Student: The target is a peptidyl-tRNA hydrolase from Bacteroidota: MANNEPKQVLVWRADLRNSNGQKVRTGKIAAQLAHASLGAILNYNLCDYTKLPTPVRQWLEGRFTKICVSVDSEHELLEIYNKAIQTGINVKLIKDAGLTEFNGVPTLTCLCLGPDYPSVIDPITSHLRLL

The starting binder is a nanobody: DVQLVESGGGLVHPGGSLRLSCAASGRTFSINTMGWFRQAPGKDREFVAAIDLDVDITYYADSVQGRFTISRDNDKNSVYLQMNSLKPEDTAVYYCAARHGTIGVFKREYYDYWGRGTQVTVSS

Computed backbone of the complex, before any changes:
């Protein structure tokens, strides 16, 4: 259990239901979270590897540690997003086009914070329940 | 590999309105944020507004909140800045800027692509 190991924190909207009123399919959740994790890393200019922030480089060279948590509304998701923006923490927010699961309505589904040290991310996410 | 072209600048009286446009071309699939900065004579280039193109979330400097609106075309790689209730303090060269990612959205050093600028002058 690495005390200072960089991590990504993924935040899913657990309130989401598909067009039939059912829980979003597990494969869709997995694909959305994978998109957020990849999108967060792609926020960096990976062509200039030596200029990446230290925790980002450490994460890329390590185990790709990820923690998944949840929120229960779009409002809560956006609160996390805005706090990350205001404090300068890397974040990728995902909007699904909604074509297969959400009646064609574009839908904010999840986000990824980091990678960064726990001391930077935990103030934003430590109150959230694990997915 | 991304080119940005601004238009719509000009001279306007205080209280007036202008609409700036920025067209992006080239390898635009790699950018996900576009915005506007401005530079008055003798001052540093400062943030005005930005839009995250992936999620359509907008950001504004406090000095323009409620007066300026950033928007985009659904079918074009263009963003717009509607400037209302213009003041002499808004006089500046306005630059379109674009970047990949969202870290440091308010800070000019995180923007990779810049237009050449368009002059906005607010004067009686």
């Amino acid at each position: 259990m690495a005390n200072n190991e960089p991590k990504q924190v993924l935040v899913w909207r657990a309130d989401l239901r598909n067009s039939n009123g059912q829980k979003v399919r597990t494969g869709k959740i997995a694909a959305q979270l994978a998109h957020a994790s990849l999108g967060a890393i792609l926020n960096y200019n990976l062509c200039d590897y030596t200029k990446l922030p230290t925790p980002v480089r450490q994460w890329l060279e390590g185990r790709f540690t990820k923690i998944c948590v949840s929120v229960d509304s779009e409002h809560e998701l956006l609160e996390i997003y805005n706090k990350a923006i205001q404090t300068g923490i890397n974040v990728k927010l995902i909007k699904d086009a909604g074509l297969t699961e959400f009646n064609g309505v574009p839908t904010l589904t999840c986000l990824c914070l980091g990678p960064d040290y726990p001391s930077v991310i935990d103030p934003i996410t430590s109150h959230l329940r694990l997915l | 590999d991304v080119q940005l072209v601004e238009s719509g600048g000009g001279l306007v009286h205080p209280g007036g309105s202008l609409r700036l446009s920025c067209a992006a071309s080239g390898r635009t699939f790699s950018i996900n944020t576009m915005g506007w900065f401005r530079q008055a004579p003798g001052k540093d280039r400062e943030f005005v507004a930005a839009i995250d193109l992936d999620v359509d979330i907008t950001y504004y400097a406090d000095s323009v909140q409620g007066r300026f609106t950033i928007s985009r075309d659904n079918d074009k790689n263009s963003v717009y800045l509607q400037m209302n209730s213009l003041k002499p303090e808004d006089t500046a060269v306005y630059y379109c800027a674009a970047r990949h990612g969202t870290i440091g959205v308010f800070k000019r050093e995180y923007y990779d692509y810049w237009g050449r600028g368009t002059q906005v002058t607010v004067s009686s």

Numbering each chain sequentially, rather than by an antibody scheme, how does it sit?

Tutor: All structures and binding changes here are computed, and none is confirmed by measurement. In the binder's CDR2, D54 and D56 form salt bridges with target K92 and K95. V55 packs against target L93, K95 and L108, while I57 and Y59 meet target Y81. In CDR3, H100, T102, I103 and F106 reach target L42, V91, N90 and I85, respectively. This design is our first template.

Student: Is binding worse or better with I57W and I103L?

Tutor: Much worse, by prediction. In the template, I57 rests on target Y81 and I103 on target N90, but the mutant has no reliable pose. Tryptophan may be too bulky, though the substitutions cannot be judged separately.

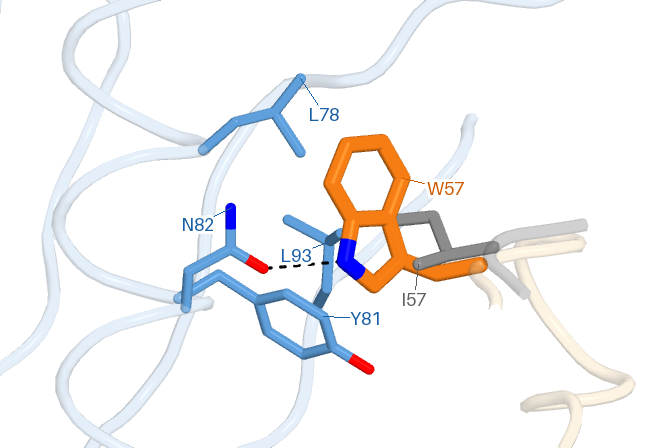
I57W near target L78, Y81 and L93, with the old side chain gray, the new one orange and target residues blue. Dashes in these pictures mark polar contacts in a single prediction; the text goes by what most predictions agree on, which may be fewer bonds.

Student: Does Y59N give the target a stronger partner than the template?

Tutor: Yes, a stronger predicted partner, and it becomes the template. Y59 hydrogen-bonds to target Y81 and packs against Y81 and I85; the smaller asparagine only grazes I85. Binder V55 also stops packing on target K95. These losses do not explain the gain.

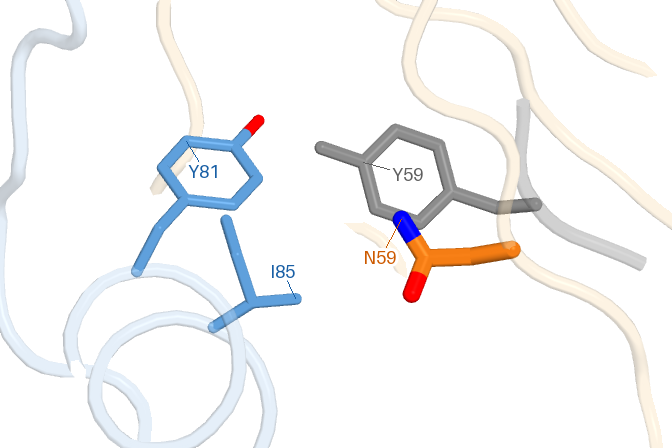
Y59N beside target Y81 and I85.

Student: What is the impact of G101R on binding strength?

Tutor: Predicted strength falls sharply. This CDR3 glycine just brushes target N43, and arginine leaves no dependable pose. The loop may need glycine's small size or backbone freedom.

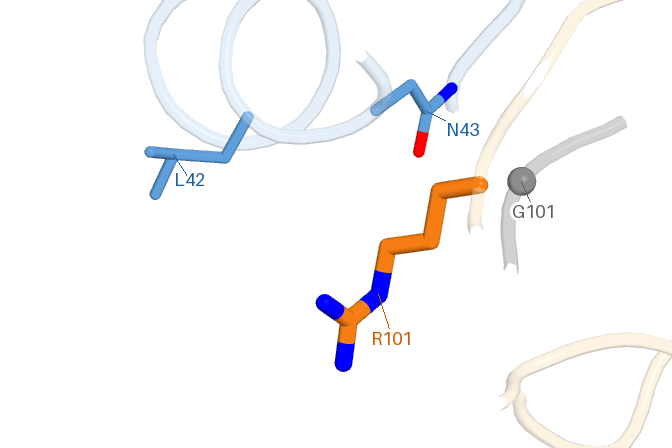
G101R beside target L42 and N43.

Student: Is binding worse or better with D54Y?

Tutor: Worse, as modelled. Tyrosine packs against target K92 but cannot keep aspartate's salt bridge, suggesting that the charge matters. Binder H100 also loses its hold on target L42 and N43.

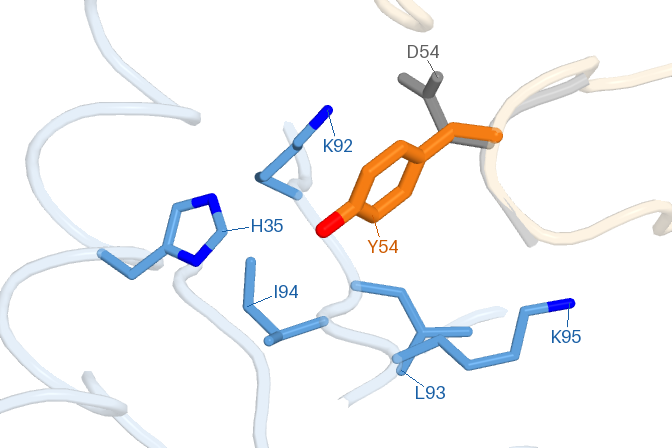
D54Y near target K92, L93 and K95.

Student: Do H100N and I103Q make a stronger partner?

Tutor: Yes, by prediction, and both enter the template. N100 keeps histidine's hydrogen bond to the backbone of target L42, without its packing on N43. Where I103 only packs against target Y44 and N90, Q103 stays on N90 and hydrogen-bonds to Y44 and the backbone of G88. An amide plausibly suits these polar loops, but neither substitution can take sole credit.

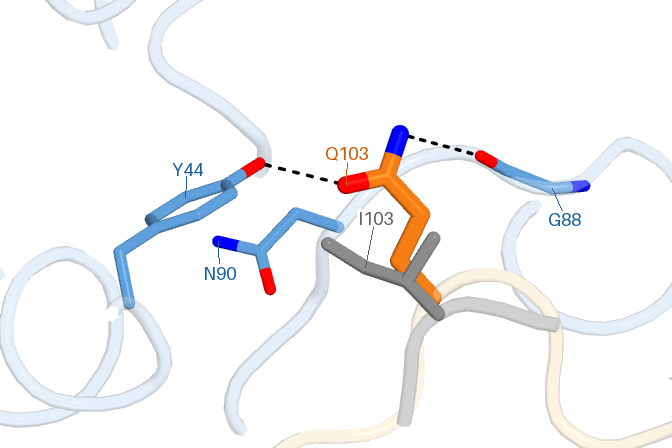
I103Q among target Y44, G88 and N90.

Student: How do N32G and G101D affect binding strength?

Tutor: It drops steeply in the prediction. N32, in CDR1, lightly touches target N43 and K92, and G101 grazes N43. The mutant cannot be placed with confidence. Losing G101 may again be the trouble, although N32G could contribute.

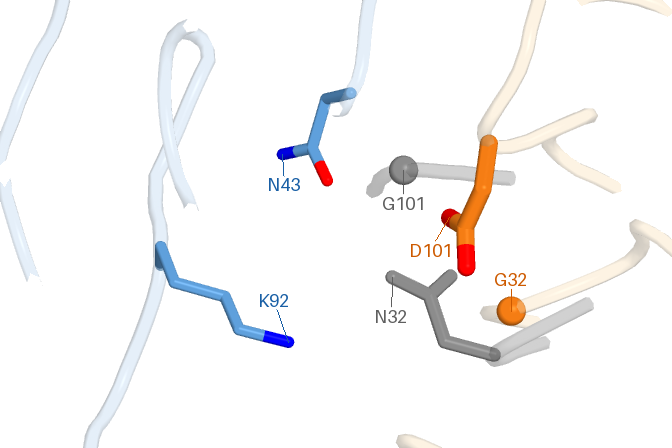
G101D and N32G near target N43 and K92.

Student: Is binding worse or better with T102L?

Tutor: The prediction is far worse. Threonine packs on target I85 and hydrogen-bonds to the backbone of V91. Leucine packs on Y81 and I85 but loses that bond, and binder Q103 loses its bond to target G88. Binder V55 and V105 gain packing, which apparently cannot replace those polar anchors.

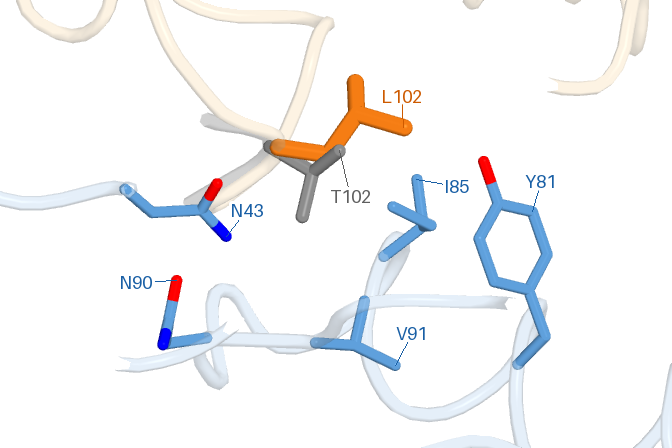
T102L near target Y81, I85 and V91.

Student: Would D54Q with Q103S give the target a stronger partner?

Tutor: No, a much weaker one is predicted. Neutral Q54 hardly meets target K92, so the salt bridge is gone. S103 keeps the packing on target N90 but seems too short to bond with Y44 and G88. Binder N100 also loses its bond to target L42, and T102 its packing on I85, while V55 and V105 gain packing. Either substitution could be responsible.

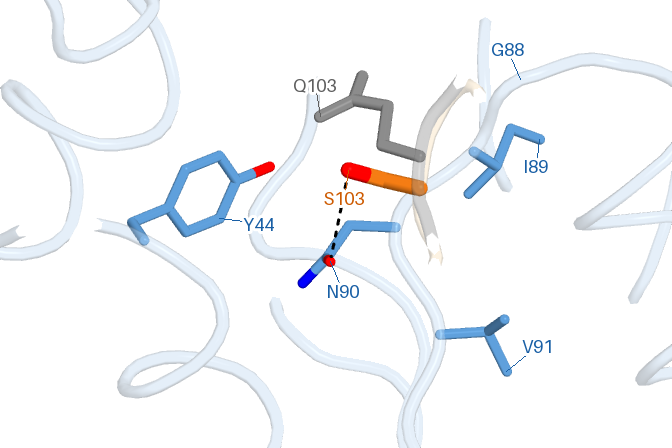
Q103S near target Y44, G88 and N90.

Student: Identify the impact of N100F and F106Y.

Tutor: Computed binding strength decreases greatly. F100 trades the hydrogen bond to target L42 for packing on N43, Y44 and N45. F106 lies against target I85 and Q86, whereas Y106 keeps only I85. The lost bond is a plausible cause, but so is the added hydroxyl.

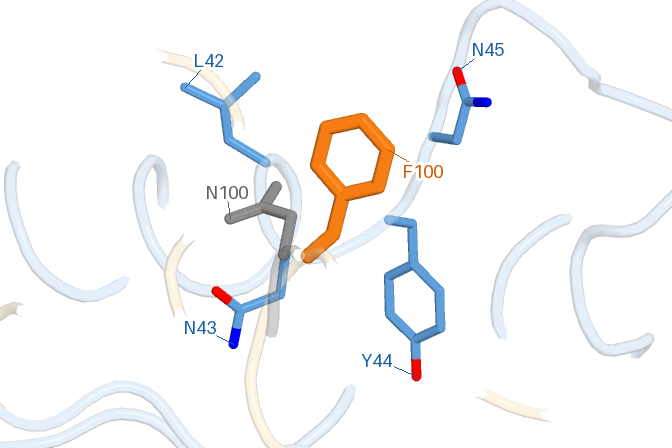
N100F beside target L42, N43, Y44 and N45.

Student: Is binding worse or better with D54Q and V55K?

Tutor: Far worse in the model, with no trustworthy pose. D54Q removes the charge pairing with target K92. V55 packs on target L93 and L108 and makes a backbone hydrogen bond to K95, so lysine there would bring positive charge to a greasy patch flanked by lysines. Both may hurt.

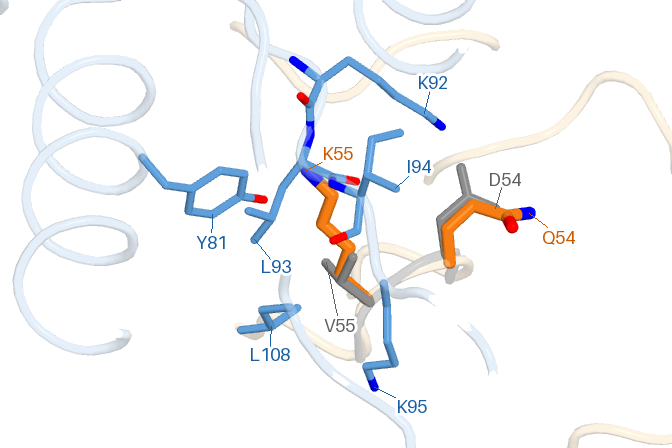
V55K and D54Q, laid onto the template's pose, near target K92, L93, K95 and L108.

Student: Does V105A make a stronger partner?

Tutor: No, a far weaker one by prediction. Valine and alanine both only skim target I85, and binder V55 and I57 even gain packing on target K95 and L78. The contacts leave this loss unexplained.

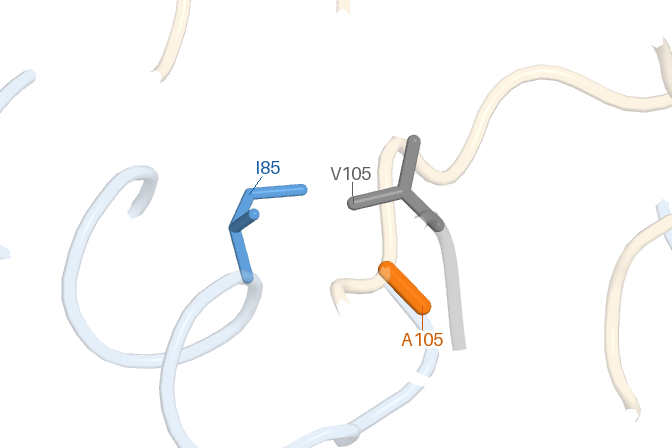
V105A beside target I85.

Student: What do N100R and V105D do to binding strength?

Tutor: They cut predicted strength severely. In the template, N100 bonds to target L42 and V105 sits at the edge of I85; the mutant finds no convincing pose. Arginine may be too long, or aspartate poorly suited to a hydrophobic neighbor.

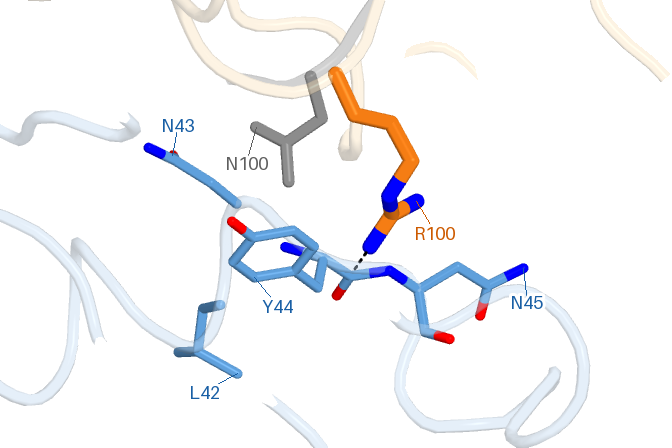
N100R near target L42, N43, Y44 and N45.

Student: Is binding worse or better with G101S and F106Y?

Tutor: Much worse, computationally. G101 borders target N43 and F106 covers I85 and Q86, but the mutant's placement is uncertain. Even serine may be too much at 101, although F106Y also appears in an earlier weakened mutant.

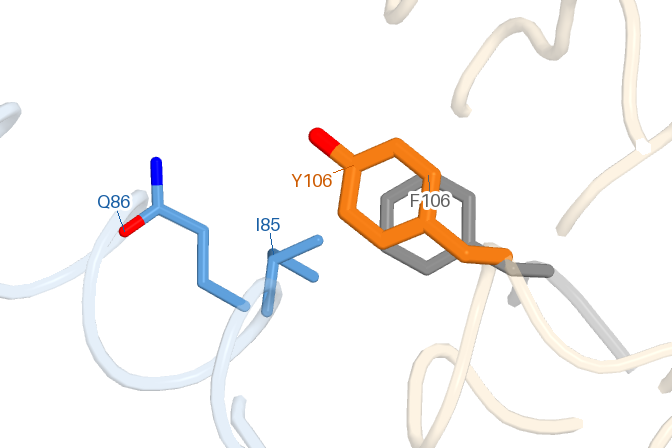
F106Y beside target I85 and Q86.

Student: Do R99K and R108P give the target a stronger partner?

Tutor: Yes, a stronger one is predicted, and both join the template. Neither CDR3 position touches the target consistently, before or after, so contacts offer no explanation. Proline might stiffen the loop, but that is conjecture, and its effect is not separated from lysine's.

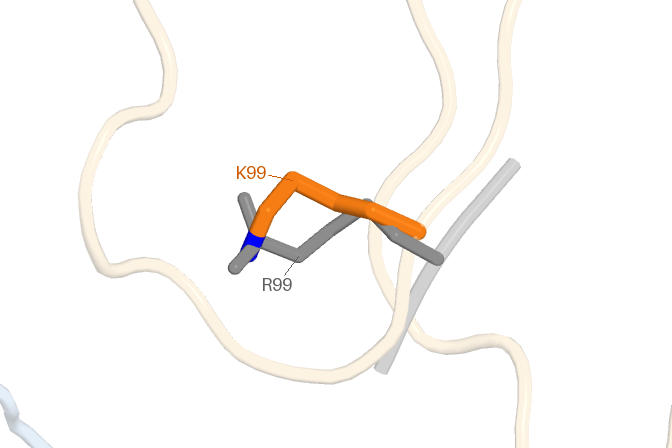
R99K, with no target residue close enough to be drawn.

Student: Identify the impact of V55Y.

Tutor: Predicted strength decreases sharply. Valine fits against target L93 and L108 with a backbone bond to K95, whereas tyrosine yields no credible pose. The ring is probably too large for that spot.

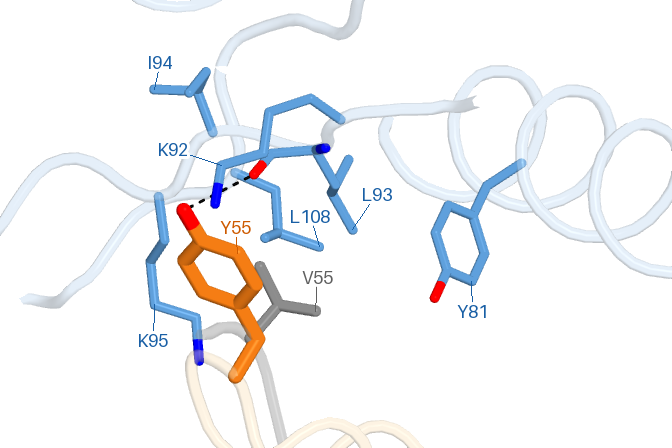
V55Y near target L93, K95 and L108.

Student: Which design is best overall?

Tutor: The one carrying Y59N, R99K, H100N, I103Q and R108P: DVQLVESGGGLVHPGGSLRLSCAASGRTFSINTMGWFRQAPGKDREFVAAIDLDVDITNYADSVQGRFTISRDNDKNSVYLQMNSLKPEDTAVYYCAAKNGTQGVFKPEYYDYWGRGTQVTVSS

It is predicted to bind far better than the start, with a confidently modelled interface.

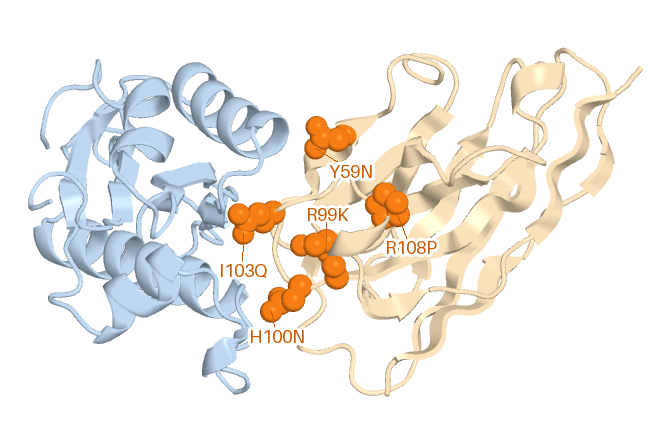
The whole final complex, with the target pale blue, the binder pale orange and side chains that differ from the start as orange spheres.

Student: What does this target want from a binder?

Tutor: In CDR2, the predictions favor acidic D54 and D56 facing target K92 and K95, compact hydrophobic V55 against L93 and L108, and I57 against Y81. Binder D52 also hydrogen-bonds to target Y81, and position 59 does better with asparagine than tyrosine.

In CDR3, they favor polar anchors: N100 bonding to the backbone of target L42 and N43, T102 to that of V91, and Q103 to Y44 and the backbone of G88. Binder F106 covers target I85 and Q86, while N32 in CDR1 bonds to target N43.

They argue against removing the charge at binder position 54, adding bulk at 55, or trading hydrogen bonds for hydrophobic packing in CDR3. They also favor keeping G101 and V105, since every mutant that replaces either is predicted to bind far worse, however little those residues touch the target.